Designing a nanobody against a fish TGF-beta family protein

A tryptophan stands out among the strands and loops that form the binding site on this target, a TGF-beta family profile domain-containing protein from Perciformes.

Target sequence: MQEEDIQQSRWRRSPRDPNSPRTSRRNRKKTKSSRDCHLERREMRVRDLGLGYDSDEIVLFKYCVGTCHSARKNYDLALKALMDNGSISDKRVSSHPCCRPTRYETVSFMDTQTTWQTIRWLSAANCSCVG

Starting nanobody: QVQLVESGGGLVQAGGSLRLSCAASGYTDSIERMGWFRQAPGKEREGVAAMNSDTGSILYADSVKGRFTISRDKGKNTVYLQMDSLKPEDTATYYCAALVRIDPEDVEEHWGQGTQVTVSS

Computed backbone of the complex, before any changes:
């Protein structure tokens, strides 16, 4: 599902009170889609993926970016309170939902021996707040 | 379902040129890779050239670099292999092949029937 909201760099500020300075629209608008957990893509050379293949083919690598603060549950809040008061050590605790794929894509490319390689779970198919 | 049909093969003298065509039909928007492979008698099939539909990236086998050029119609339905400076060792059956995405985890190989290229000295 695409984001249909148009990102406007122009401010929707109407002046009213000179003592009420204009709020930056960046705080109200700009983080709407780029701040939230979402999928991004980047062209990458296969040899740079760290999988041991020495192919110069350019593939699309899809990965997850963004925050999941709004996806916190009562579990997360309670755990933080218990860590803050020392009842639970925060060592080795993961205390936030993470923006992660829940489904992966297979990526294919040609290796240096002119064989099509098909690598499962290499690229993100989606991005969601998990945990 | 994707179907691939090759054409353009034939007999040519060494040093000559041929242009192969591969017409794809069916659900062609799901094709992520297209390429050319060849198989000479008594040898294993080997890749010749391939194109990544998403990025436009192209790779060639070392044995054909500088002599062969893969290209695609703007409509993405036909892929070509321009073969120049042909040598007798280029004699083979040439196959068009595609990697077709079924879903995020599944990619299927589809193959054409092949077209014969014979280079005489």
């Amino acid at each position: 599902m695409q984001e249909e909201d148009i990102q406007q760099s122009r401010w929707r500020r109407s002046p009213r009170d000179p003592n009420s300075p204009r709020t930056s629209r960046r705080n109200r608008k700009k983080t709407k889609s780029s701040r939230d957990c979402h999928l991004e893509r980047r062209e990458m050379r296969v040899r740079d993926l760290g999988l041991g293949y020495d192919s110069d083919e350019i593939v699309l690598f899809k990965y997850c970016v963004g925050t999941c603060h709004s996806a916190r549950k009562n579990y997360d809040l309670a755990l933080k309170a218990l860590m803050d008061n020392g009842s639970i050590s925060d060592k080795r605790v993961s205390s936030h939902p993470c923006c992660r794929p829940t489904r992966y894509e297979t990526v294919s490319f040609m290796d240096t021996q002119t064989t099509w390689q098909t690598i499962r779970w290499l690229s993100a198919a989606n991005c969601s707040c998990v945990g | 379902q994707v179907q691939l049909v090759e054409s353009g093969g034939g007999l040519v003298q060494a040093g000559g040129s041929l242009r192969l065509s591969c017409a794809a039909s069916g659900y062609t928007d799901s094709i992520e890779r297209m390429g050319w492979f060849r198989q000479a008698p008594g040898k294993e099939r080997e890749g010749v050239a391939a194109m990544n539909s998403d990025t436009g990236s192209i790779l060639y086998a070392d044995s054909v670099k500088g002599r062969f050029t893969i290209s695609r119609d703007k409509g993405k339905n036909t892929v070509y292999l321009q073969m120049d400076s042909l040598k007798p060792e280029d004699t083979a059956t040439y196959y068009c092949a595609a990697l077709v995405r079924i879903d995020p985890e599944d990619v299927e190989e589809h193959w054409g029937q092949g077209t014969q290229v014979t280079v005489s000295s």

Every complex here is modelled and every binding outcome predicted, with nothing measured. Numbering is sequential along each chain, and residues belong to the binder unless marked as the target's. Each variant is made from the incumbent, the best design so far.

1. Problem: How do tryptophan in place of Leu59 and leucine in place of Val107 alter recognition of the target? Solution: Predicted recognition improves, and both mutations are kept. In CDR2, Trp59 lies against target Glu57 and Met110 as leucine did, but offers a broader surface. In CDR3, Val107 only grazed target Ser108, whereas the longer leucine rests on target Thr106. Elsewhere, Glu32 gains a hydrogen bond and Asn52 loses its own. Fuller packing may explain the gain, though neither mutation can be credited alone.

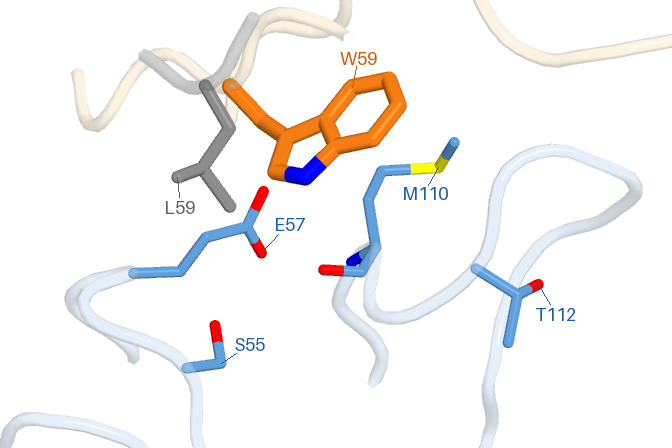
Tryptophan (orange) in place of Leu59 (gray), with target residues including Glu57 and Met110 in blue. Throughout, dashed lines are the polar contacts of just the one model drawn; the description keeps to bonds found in a majority of the models.

2. Problem: How does the variant with aspartate in place of Met34 and serine in place of Leu107 stack up against the incumbent? Solution: Behind it in predicted binding. Position 34, in CDR1, scarcely meets target Trp116 either way, while the small, polar serine gives up the packing on target Thr106. That loss may contribute, as may putting a charge where nanobodies usually bury a side chain.

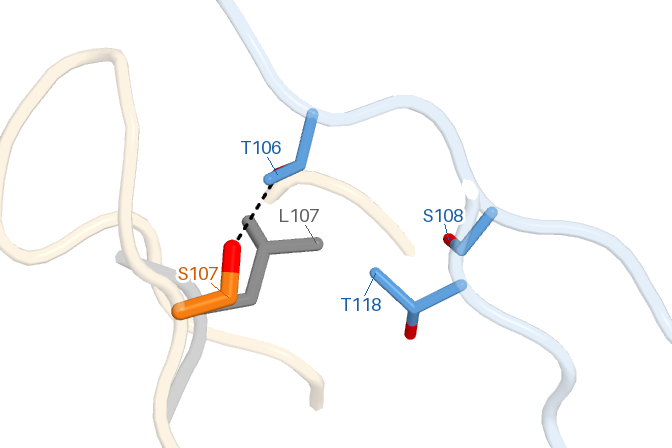
Serine in place of Leu107, with target Thr106, Ser108 and Thr118.

3. Problem: Do alanine in place of Thr55 and threonine in place of Ser57 leave the target more firmly bound? Solution: No, far less firmly, by prediction. Thr55 nestled among target Glu43, Ile58, Val59 and Leu60, and both original CDR2 residues hydrogen-bonded to the backbone of target Ile58. Alanine makes no lasting contact, and Thr57, despite its hydroxyl, merely brushes the target. The pair apparently loosens the loop's hold on this strand.

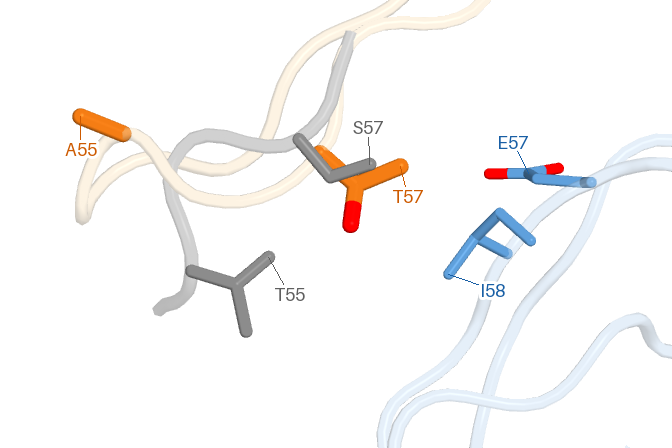
Alanine in place of Thr55 and threonine in place of Ser57, with target Glu57 and Ile58 and the old binder overlaid on the new pose.

4. Problem: How does asparagine in place of Arg33 alter recognition? Solution: Modelled recognition improves, and this variant becomes the incumbent. The CDR1 arginine formed a salt bridge with target Glu57 and contacted target Ser108, Phe109 and Trp116. Asparagine forfeits the bridge but hydrogen-bonds to target Ser108 and Trp116, while Glu32 settles against target Val107 and the binder's Glu105 against target Trp121. A compact amide seems to fit here better than a long, charged chain.

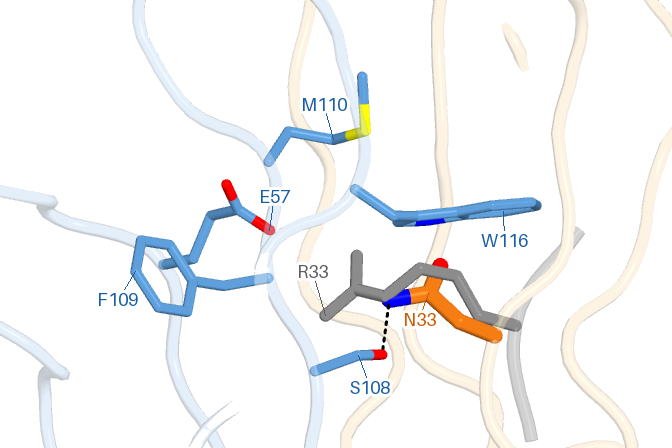
Asparagine in place of Arg33, with target Glu57, Ser108 and Trp116.

5. Problem: How does the variant with serine in place of Thr55 compare with the incumbent? Solution: Far behind it in computed binding. Serine keeps the hydrogen bond to target Ile58's backbone but loses touch with target Glu43 and Leu60. The pose shifts, and Glu32 and Asn33 shed contacts. Threonine's methyl group probably helps seat the binder.

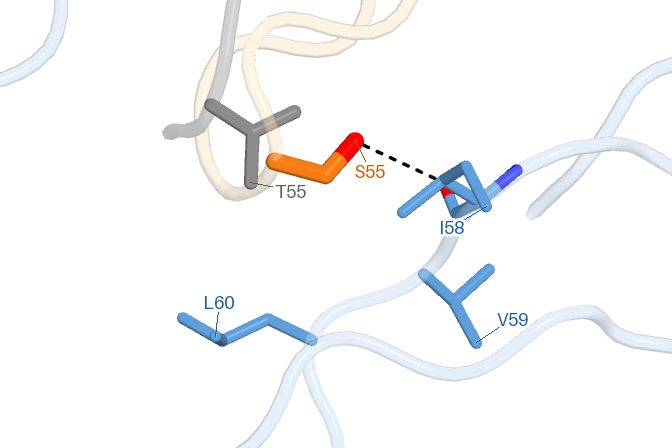
Serine in place of Thr55, with target Ile58, Val59 and Leu60 and the old binder overlaid on the new pose.

6. Problem: Does glutamate in place of Arg101 leave the target more firmly bound? Solution: No, the predicted hold is much weaker. This CDR3 arginine lay against target Glu105 and hydrogen-bonded to the backbone of target Thr106. Glutamate loses that bond and brings a negative charge near target Glu105, which probably repels it.

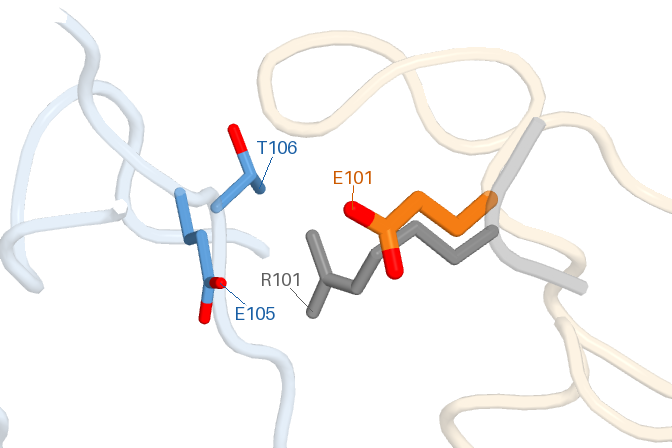
Glutamate in place of Arg101, with target Glu105 and Thr106.

7. Problem: How does phenylalanine in place of Leu99 alter recognition? Solution: Predicted recognition worsens sharply. The CDR3 leucine rested on target Trp116. The ring also reaches target Ser108 and Thr118, but Glu32 loses its packing and Asn33 its hydrogen bond to target Trp116. The extra bulk seems to displace those CDR1 contacts.

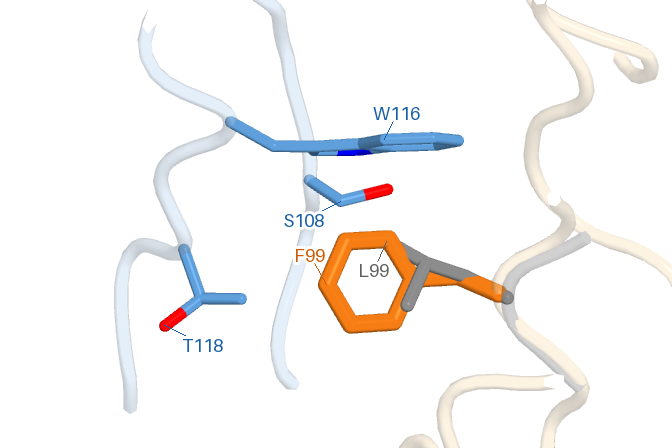
Phenylalanine in place of Leu99, with target Ser108, Trp116 and Thr118.

8. Problem: How does the variant with glutamate in place of Asn33 and leucine in place of Trp59 stack up? Solution: Far behind the incumbent in predicted binding. Asn33 bonded to target Ser108 and Trp116, and Trp59 covered target Glu57, Met110 and Thr114. No reliable pose emerges, so contacts cannot explain the result. Repulsion between Glu33 and target Glu57 is only a possibility.

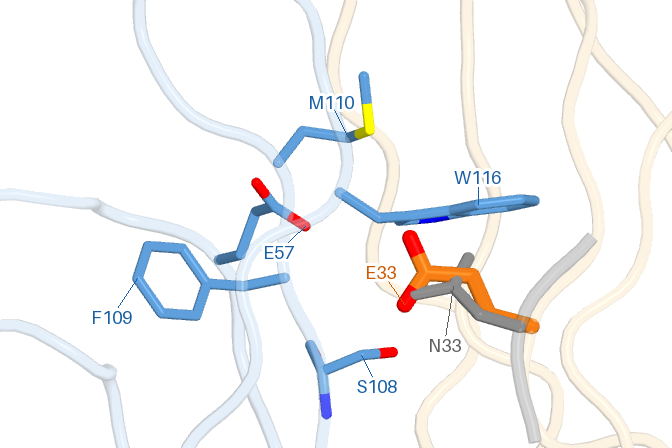
Glutamate in place of Asn33, overlaid on the earlier design's pose, with target Glu57, Ser108 and Trp116.

9. Problem: Is the target held more firmly with phenylalanine in place of Ala50 and lysine in place of Ser57? Solution: No, far less firmly in the model. In CDR2, Phe50 adds target Trp116 to alanine's contact with target Met110. Lys57 still touches target Ile58 but lacks serine's bond to its backbone, and Glu32 loses contacts. The missing bond, crowding by the ring, or both could be responsible.

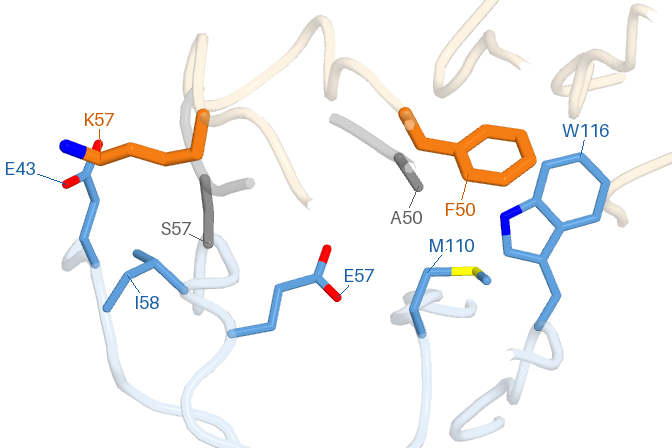
Phenylalanine in place of Ala50 and lysine in place of Ser57, with target Ile58, Met110 and Trp116.

10. Problem: How do tyrosine in place of Thr55 and phenylalanine in place of Ala97 alter recognition? Solution: Computed recognition worsens greatly. Thr55 fitted against the strand carrying target Ile58, and Ala97, in CDR3, against target Trp116. The rings may be too large for these spaces, but the variant cannot be placed confidently enough to tell.

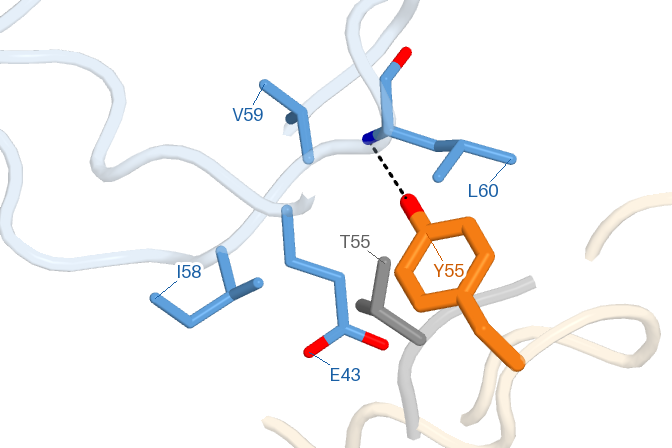
Tyrosine in place of Thr55, with target Glu43, Ile58, Val59 and Leu60.

11. Problem: Where does the variant with glycine in place of Leu107 stand against the incumbent? Solution: Behind it in expected binding. Without a side chain, the position no longer engages target Thr106, and nearby Pro104 loses its packing too. Arg101 gains a salt bridge with target Glu105, apparently too little to replace what leucine supplied.

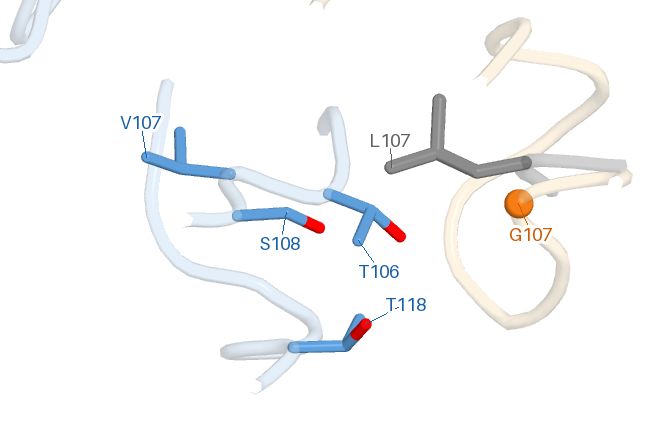
Glycine in place of Leu107, with target Thr106, Val107 and Ser108.

12. Problem: Does isoleucine in place of Gly35 leave the target more firmly bound? Solution: No, predicted binding is far weaker. The CDR1 glycine hardly reached target Trp116. Isoleucine presses against it, but Glu32 loses its hydrogen bonds to target Ser108 and its packing on target Val107. A branched side chain may wedge the surfaces apart.

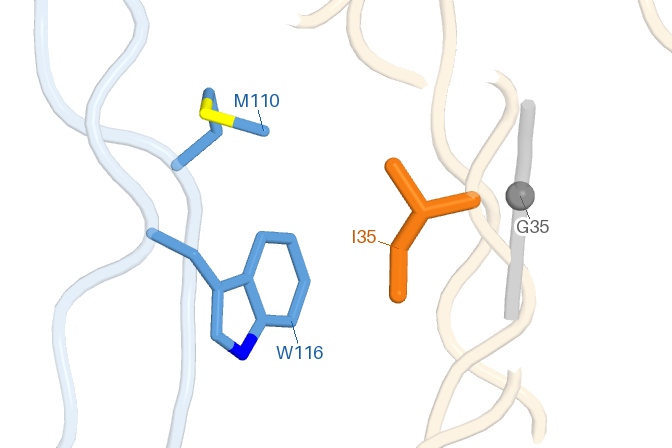
Isoleucine in place of Gly35, with target Met110 and Trp116.

13. Problem: How do glycine in place of Ser57 and isoleucine in place of Leu107 alter recognition? Solution: Modelled recognition becomes much worse. Isoleucine preserves the contact with target Thr106, whereas glycine loses both the hydrogen bond and the packing at target Ile58. Glu32 also loses contacts. Position 57 is the likelier cause, though this pair cannot establish that.

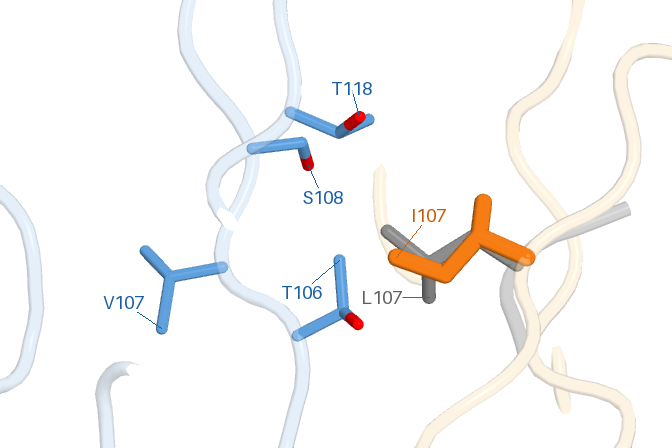
Isoleucine in place of Leu107, with target Thr106, Ser108 and Thr118.

14. Problem: How does the variant with only glycine in place of Ser57 stack up? Solution: Far behind the incumbent in predicted binding. The hold on target Ile58 again disappears, and Glu32, Asn33 and Arg101 lose contacts elsewhere. This mutation alone suffices for a large loss, suggesting that serine's hydroxyl helps anchor the wider interface.

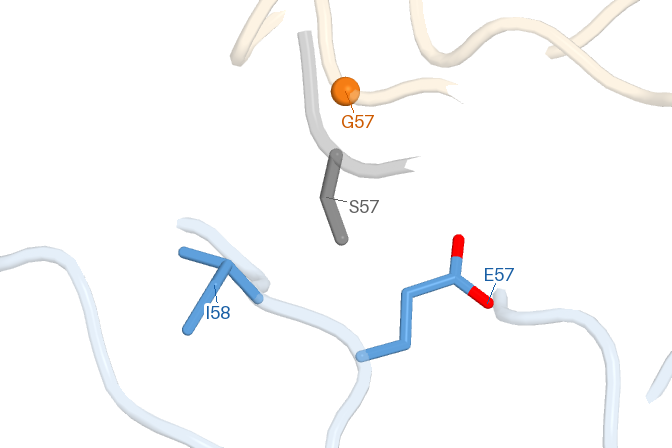
Glycine in place of Ser57, with target Glu57 and Ile58.

15. Problem: Does arginine in place of Asn52 leave the target more firmly bound? Solution: No, about as firmly by prediction, so the incumbent stays. The CDR2 asparagine only skimmed the target. Arginine forms a salt bridge with target Glu57, leans on target Val59 and bonds to target Ser108's backbone. However, Glu32 loses its packing and Asn33 its bond to target Ser108, so gains and losses appear to cancel.

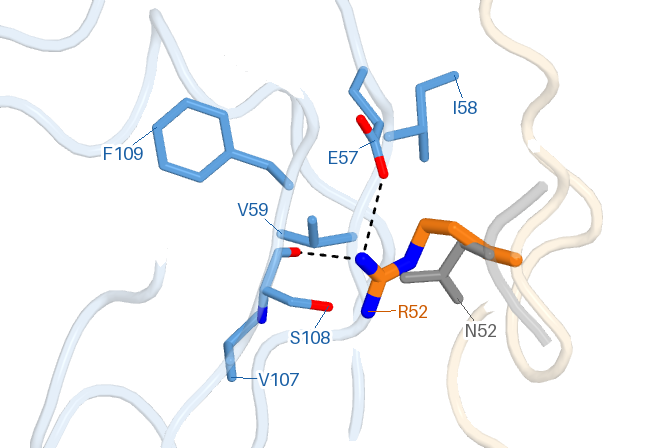
Arginine in place of Asn52, with target Glu57, Val59 and Ser108.

The best design overall is variant 4, carrying Asn33, Trp59 and Leu107. It is predicted to bind far better than the starting nanobody, with moderate confidence in its modelled interface.

Final sequence: QVQLVESGGGLVQAGGSLRLSCAASGYTDSIENMGWFRQAPGKEREGVAAMNSDTGSIWYADSVKGRFTISRDKGKNTVYLQMDSLKPEDTATYYCAALVRIDPEDLEEHWGQGTQVTVSS

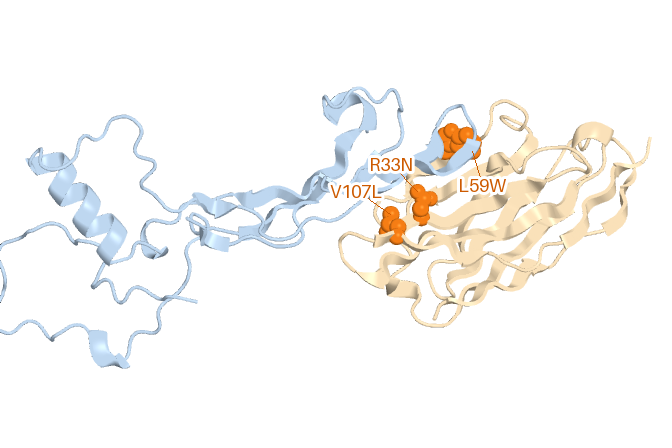
The final complex, with the target pale blue, the binder pale orange and the side chains that differ from the start as orange spheres.

The predictions favor a binder that holds three neighbouring patches. Along the strand bearing target Ile58, they favor small hydroxyl side chains that bond to the backbone: threonine, methyl included, at 55 and serine at 57. Around target Ser108, Met110 and Trp116, they favor a compact amide at 33 beside the hydrogen-bonding Glu32, with nonpolar packing from Phe37, Ala50, Ala97 and Leu99. Trp59 also sits here, although its benefit is never isolated. At target Glu105 and Thr106, they favor arginine at 101 and a nonpolar side chain such as leucine at 107, alongside Pro104's backbone bond.

The predictions disfavor negative charge at 101, trimming positions 55, 57 or 107, and extra bulk against target Trp116 at 35 or 99. New contacts bring no predicted gain in these variants when they cost Glu32 and Asn33 their hold on the target.